Side-chain substitutions in a minibinder against a Pseudomonas DUF4387 domain-containing protein

Target sequence: MTQLSELCSLIRSKNAGPFMLTFDLMFTSAEHYQRARRTQPITRELIARIYRQKEEDITLVYHDEAQAIKISFPRPVFQGELNDSDCYGGQQYVPLMSIMVAE

Starting binder sequence: GEKERMFEDFKRAMRPFANEKIYDTVVEIFEKIANEDEEISKEEFAKRFAKEIKEKFKDASDDDKETLRRIVYIALILLDLV

Backbone model:
């Protein structure tokens, strides 16, 4: 078992327009990407649980050419609203860093 | 800002795959296009970036061309174009 952050060169989040939050997970090697693809530690169910979203609202895409995973879902708080503590969306990735990845 | 953050993220994401020559050349191309048109759309940026990479490395080895295709895809992902 290894933490997801240890397999990635980049884990980031950002707003995609005012209504969507996106995450990019870039892996350090083909082996690390294929390990994550095979063992599937990241699922729409897990992401929905972590971020309190409906599973059907989660988009999860594996980009084999880039050895990357993209996650997208609607923001629970629209960008720029008074109670938006992260209006750029750049700090939302932290819960993903400690997801455990099987061998 | 957002452009500088995207550039730093791009460098981090491609770093594991790029030898020094590929890394330095790709960074130069990225900066060249960004400086030529500060108001360039992300779609036009990606198109010029892919084109300049293809031309600059047209005689590269098959392994290097594979790496460069990956680097271009990384840029597309970070620009939210894929």
């Amino acid at each position: 078992m290894t933490q997801l952050s240890e397999l990635c060169s980049l884990i980031r989040s950002k707003n995609a327009g005012p209504f969507m939050l996106t995450f990019d997970l870039m892996f350090t090697s083909a082996e690390h990407y294929q390990r994550a693809r095979r063992t599937q530690p990241i699922t729409r169910e897990l992401i929905a649980r972590i971020y309190r979203q409906k599973e059907e609202d989660i988009t999860l895409v594996y980009h084999d050419e880039a050895q990357a995973i993209k996650i997208s879902f609607p923001r629970p708080v629209f960008q720029g609203e008074l109670n938006d503590s992260d209006c750029y969306g750049g700090q939302q990735y932290v819960p993903l860093m400690s997801i455990m990845v099987a061998e | 800002g957002e452009k500088e953050r995207m550039f730093e993220d791009f460098k981090r994401a491609m770093r594991p795959f790029a030898n020094e020559k590929i890394y330095d050349t790709v960074v130069e191309i990225f900066e060249k296009i960004a400086n030529e048109d500060e108001e360039i759309s992300k779609e036009e940026f990606a198109k010029r970036f892919a084109k300049e990479i293809k031309e600059k490395f047209k005689d590269a080895s098959d392994d290097d061309k594979e790496t460069l295709r990956r680097i271009v895809y990384i840029a597309l992902i970070l620009l939210d174009l894929v």

The site on the DUF4387 protein lay mostly across strands, where the nonpolar Leu10 and Met26 sat among the charged Arg12, Lys14, Asp24 and Lys70. The target's helical Glu65 and Ala66, with nearby His63 and Gln67, extended this surface. The 82-residue binder met it mainly through helix 1, helix 4 and the loop that followed.

All structures and outcomes here were computed, so they describe predicted interface quality without experimental support. Each mutant was made from the best design so far, called the incumbent, and compared with it.

1. R5Y and F17V, both in helix 1, left predicted affinity about level. The binder's Arg5 had rested against target Tyr88, and its Phe17 had grazed target Thr28. Neither replacement held a steady contact, while binder Arg70 gained a hydrogen bond to the backbone of target Glu65. Losses and gain may have balanced, and the starting design remained the incumbent.

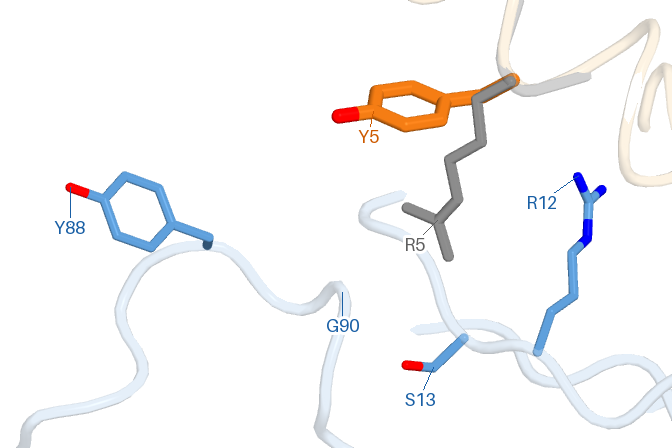
R5Y is shown with the old side chain in gray, the new one in orange, and target Arg12, Ser13, Tyr88 and Gly90 in blue. These views use one predicted model apiece and draw its polar contacts as dashes; the description keeps to bonds found in a majority of the models.

2. R70F and Y73F, in helix 4, gave what was predicted to be a worse binder. Phe70 still lay against target Ala66 and Gln67, but Phe73 kept only Glu65, whereas the tyrosine had also reached Ala66. Despite some new contacts elsewhere, binder Ile77 and Leu78 lost their packing against target Met26, and binder Val82 left target His63. That loosening may explain the decline, which could not be assigned to either substitution alone.

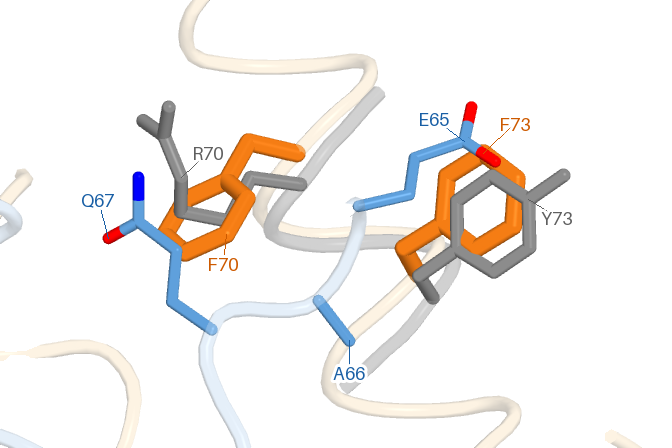
R70F and Y73F are shown with target Glu65, Ala66 and Gln67.

3. L78E, in helix 4, was expected to weaken binding greatly. Leu78 had nestled against target Arg12, Asp24 and Met26, with a backbone hydrogen bond to that arginine. The mutant could not be placed reliably on the target. A carboxylate here would presumably sacrifice nonpolar contact with Met26 while bringing negative charge close to Asp24.

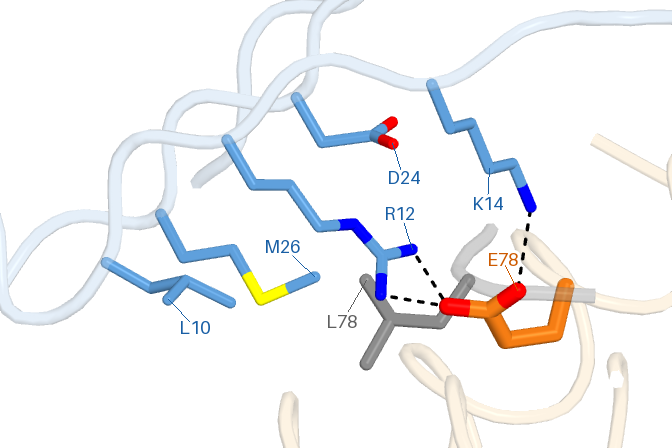
L78E is shown with target Leu10, Arg12, Lys14, Asp24 and Met26.

4. With R70V, in helix 4, the binder ranked below the incumbent in predicted binding. Arg70 had lain along target Ala66 and Gln67, whereas valine only brushed these residues and Glu65. New contacts from binder Phe17 to target Ser29 and binder Ile77 to target Ala66 did not make up the difference. Valine probably lacked the reach, and its branched shape also suits helices less well.

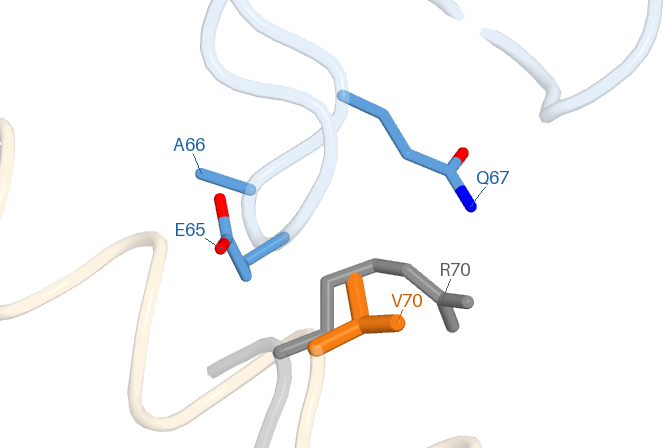
R70V is shown with target Glu65, Ala66 and Gln67.

5. The L78D mutant's computed affinity appeared far lower than the incumbent's. As with glutamate, no dependable bound arrangement emerged. Acids of both lengths had now fared badly, suggesting that the patch around target Asp24 and Met26 preferred a nonpolar partner to a negative one.

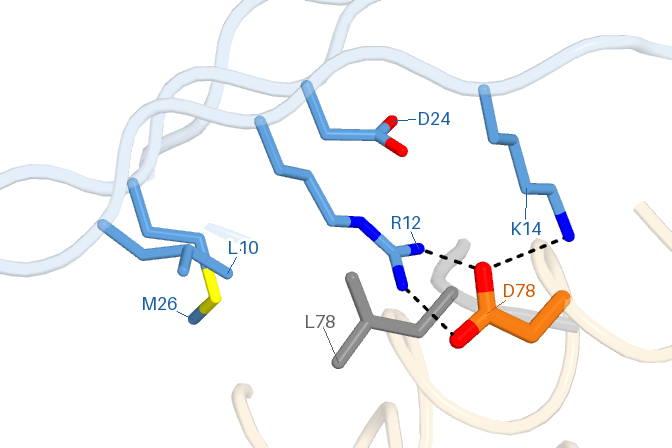
L78D is shown with target Leu10, Arg12, Lys14, Asp24 and Met26.

6. I74R, in helix 4, moved predicted affinity up. Arginine preserved the isoleucine's packing against target Met26 and Ala66 and added hydrogen bonds to the backbone of target Phe27, Ala66 and Gln67. Its hydrocarbon stem could plausibly do the old job while its guanidinium tip reached backbone carbonyls. Elsewhere, binder Arg69 formed a salt bridge with target Glu65, and binder Arg12 gained contacts with target Ser9 and Leu10. This mutant became the incumbent.

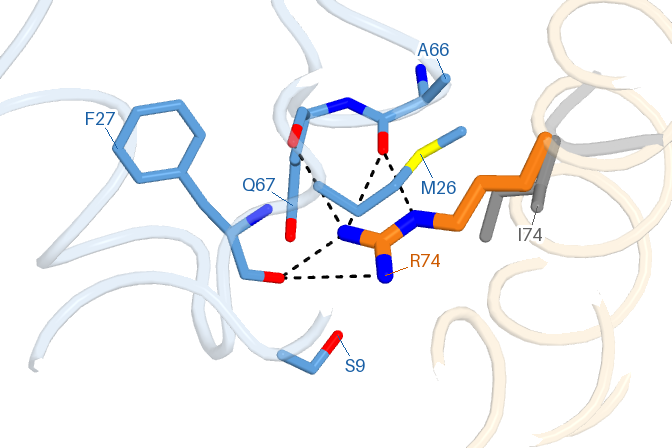
I74R is shown with target Ser9, Met26, Phe27, Ala66 and Gln67.

7. D9Y in helix 1, together with R74A, was modelled as a much worse binder. Tyr9 still touched target Leu10 and Arg12 but lost the aspartate's salt bridge to the latter. Ala74 gave up the arginine's hydrogen bonds and scarcely reached target Met26 and Ala66. Binder Arg69 and Arg70 also lost their polar links to target Glu65. Either substitution could have been costly.

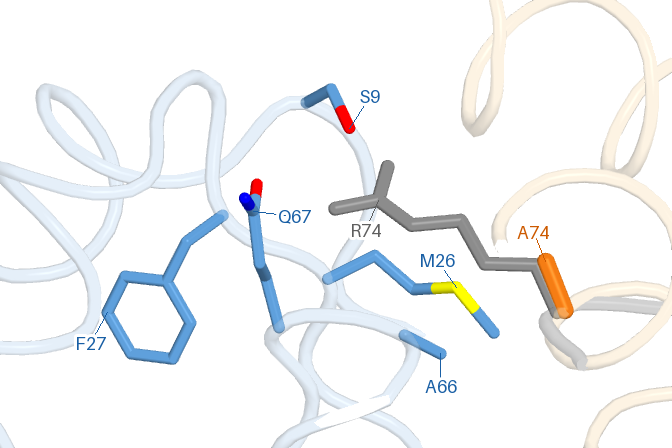
R74A is shown with target Ser9, Met26, Phe27, Ala66 and Gln67.

8. The expectation for R5K with R74H was much weaker binding. In the incumbent, Arg5 had hydrogen-bonded to the backbone of target Gly90, and Arg74 had tied target Phe27 to the Ala66 region. The mutant found no convincing placement. Histidine may have been too short to span the arginine's partners, although its effect was not separated from that of Lys5.

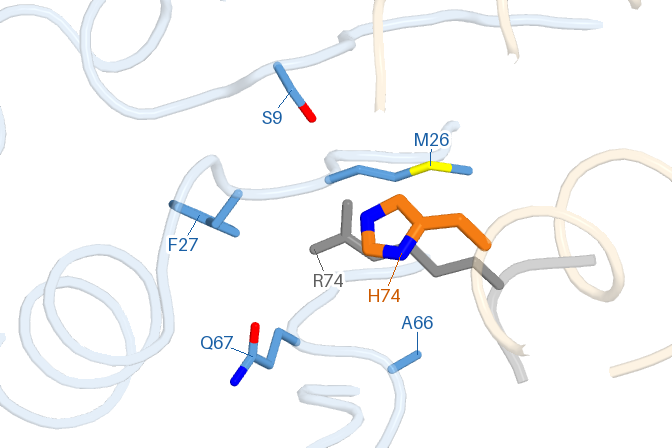
R74H is shown with target Ser9, Met26, Phe27, Ala66 and Gln67.

9. With P16L in helix 1 and I77V in helix 4, the binder was predicted to rank far below the incumbent. Leu16 kept the proline's contact with target Thr28 but lost Ser9. Val77 retained target Met26, His63 and the backbone hydrogen bond to Lys70, but no longer reached Asp24. Binder Leu78 also lost packing against target Arg12 while gaining a backbone hydrogen bond to target Lys14. Small packing losses on both helices may have added up.

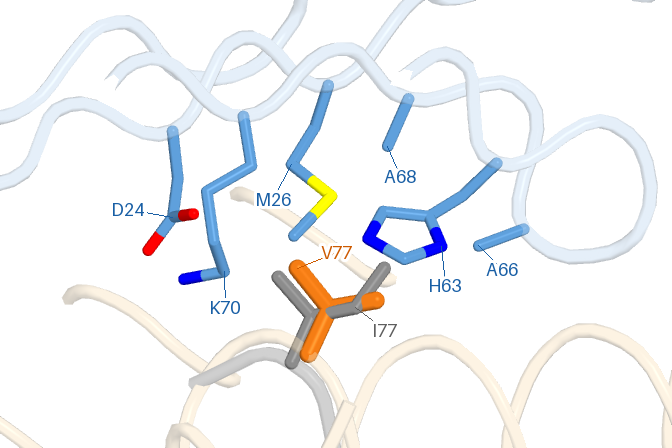
I77V is shown with target Asp24, Met26, His63, Ala66, Ala68 and Lys70.

10. For M6A in helix 1, paired with R74K, modelled affinity seemed lower than the incumbent's. Met6 had only skimmed target Arg12, and alanine made no lasting contact. Lys74 still packed against target Met26 and Ala66, but its hydrogen bonding reached only the Ala66 backbone. Positive charge alone apparently did not replace arginine's broad, forked tip, though M6A may have contributed.

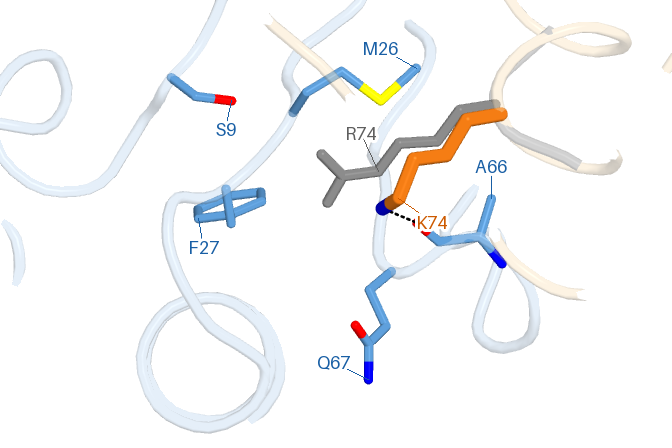
R74K is shown with target Ser9, Met26, Phe27, Ala66 and Gln67.

11. F17I in helix 1 and L76F in helix 4 raised predicted affinity. Phe17 had no steady target contact in the incumbent, and Ile17 lightly touched target Phe27 and Thr28. Position 76 held no steady contact before or after. Binder Arg12 gained a hydrogen bond to the backbone of target Ser9, but these modest changes did not clearly explain the gain. Both substitutions joined I74R in the new incumbent.

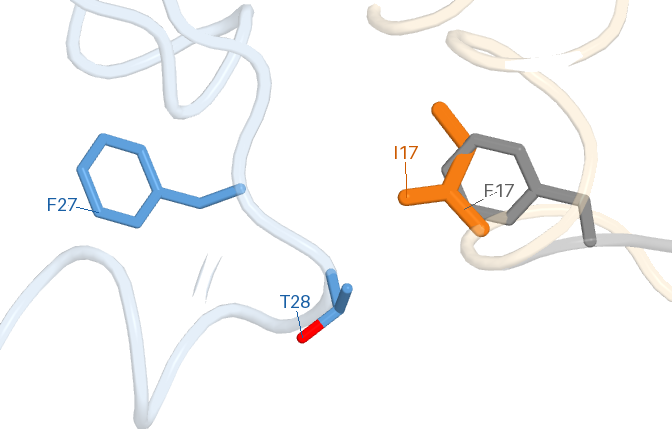
F17I is shown with target Phe27 and Thr28.

12. R5K alone probably made a worse binder, according to the prediction. Arg5 in this incumbent donated a hydrogen bond to the backbone of target Ser13, whereas lysine found no stable partner. Losing that bond may have mattered here, although Arg5 had changed partners from one incumbent to the next.

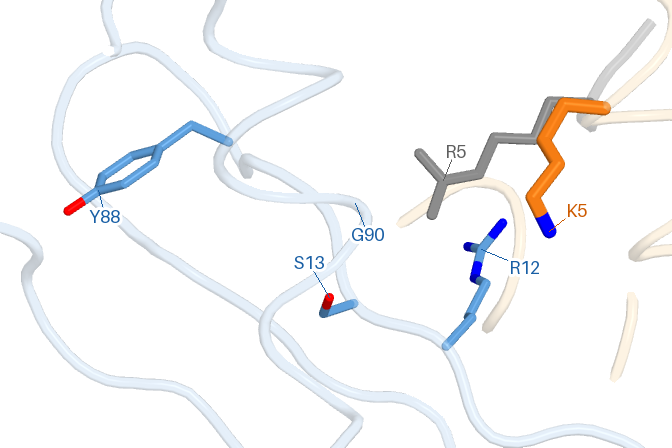
R5K is shown with target Arg12, Ser13, Tyr88 and Gly90.

13. I77V with D80G, in the loop after helix 4, was expected to weaken binding sharply. Ile77 had packed against target Asp24, Met26 and His63, and Asp80 had formed salt bridges with target Lys14 and Lys70, despite lying near the like-charged Asp24. The mutant had no trustworthy docked position. Glycine removed the carboxylate and probably loosened the loop, but both mutants containing I77V had fallen steeply, so valine could also have been responsible.

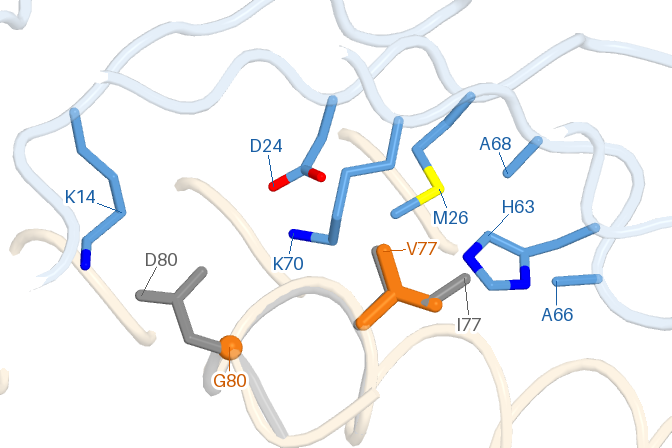
I77V and D80G are shown on the earlier design's pose, with target Lys14, Asp24, Met26, His63, Ala66, Ala68 and Lys70.

14. With R69Y, in helix 4, the binder likely ranked alongside the incumbent in predicted binding. The salt bridge from Arg69 to target Glu65 gave way to tyrosine packing against the same residue. One kind of contact seemingly stood in for the other, and the incumbent was kept.

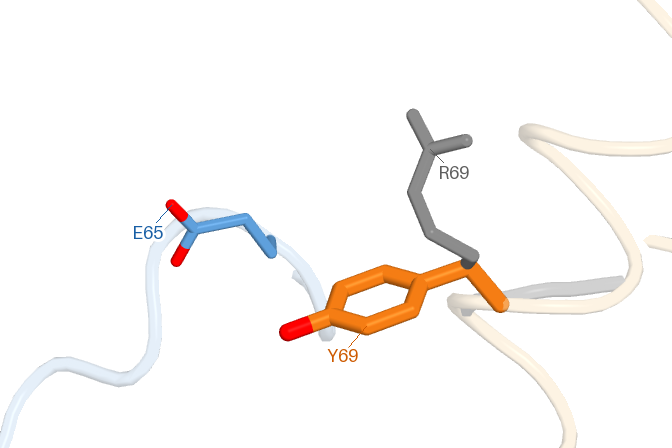
R69Y is shown with target Glu65.

15. The computed affinity of A13F, in helix 1, appeared lower than the incumbent's. Ala13 had touched target Met26, and phenylalanine reached Leu10 as well. However, binder Arg12 exchanged its hydrogen bonds to target Ser9 for simple packing, and binder Leu78 lost its backbone hydrogen bond to target Arg12. The larger ring may have pushed these neighbors out of alignment.

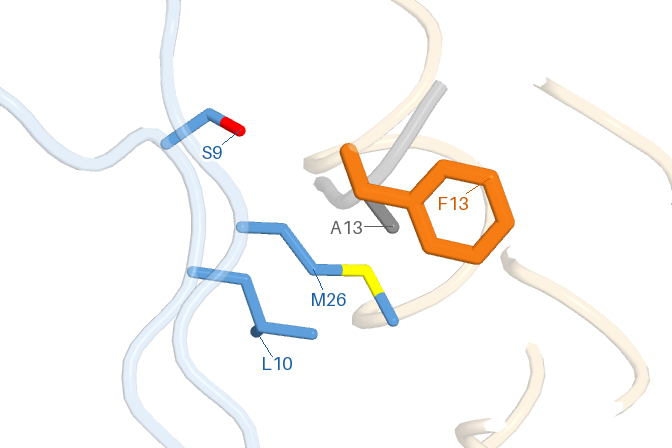
A13F is shown with target Ser9, Leu10 and Met26.

16. R5K combined with R69Y left predicted affinity roughly flat. Lys5 again lacked the bond to target Ser13, and Tyr69 again replaced the salt bridge to target Glu65 with packing. The contacts did not explain why the penalty of R5K alone disappeared. Neither substitution was carried forward.

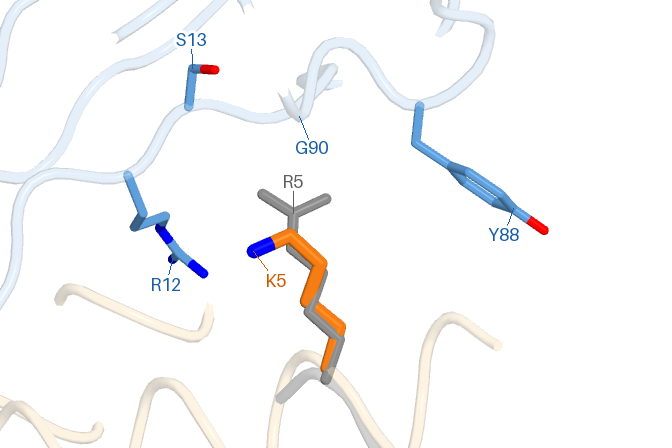
R5K is shown with target Arg12, Ser13, Tyr88 and Gly90.

The best design carried F17I, I74R and L76F. It had a confidently modelled interface and was predicted to bind far better than the starting design.

Final binder sequence: GEKERMFEDFKRAMRPIANEKIYDTVVEIFEKIANEDEEISKEEFAKRFAKEIKEKFKDASDDDKETLRRIVYRAFILLDLV

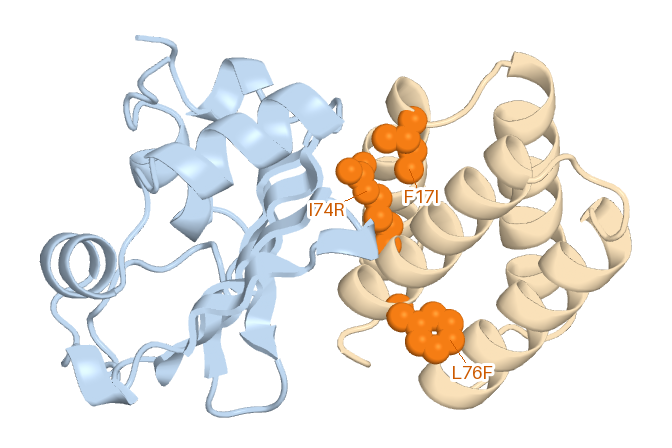
The final complex is shown with the target in pale blue, the binder in pale orange, and the F17I, I74R and L76F side chains as orange spheres.

The predictions favored a binder that covered target Met26 with close packing and surrounded it with polar contacts. The clearest preference was for arginine at binder position 74, which both packed and hydrogen-bonded to the target backbone. Nonpolar Ile77 and Leu78 and a small Ala13 completed that center. Around it, the favored design kept Asp9 against target Arg12, Asp80 against target Lys14 and Lys70, and Pro16 and Tyr73 for packing, although none of these was tested alone. Binder Ile17 and Phe76 helped as a pair, position 69 accepted arginine or tyrosine, and the value of Arg5 depended on context.

The predictions argued most directly against acids at binder position 78, a bulky ring at 13 and a short, branched replacement for Arg70. Paired substitutions also suggested avoiding shorter side chains at 74 and 77 and the removal of either salt-bridging aspartate.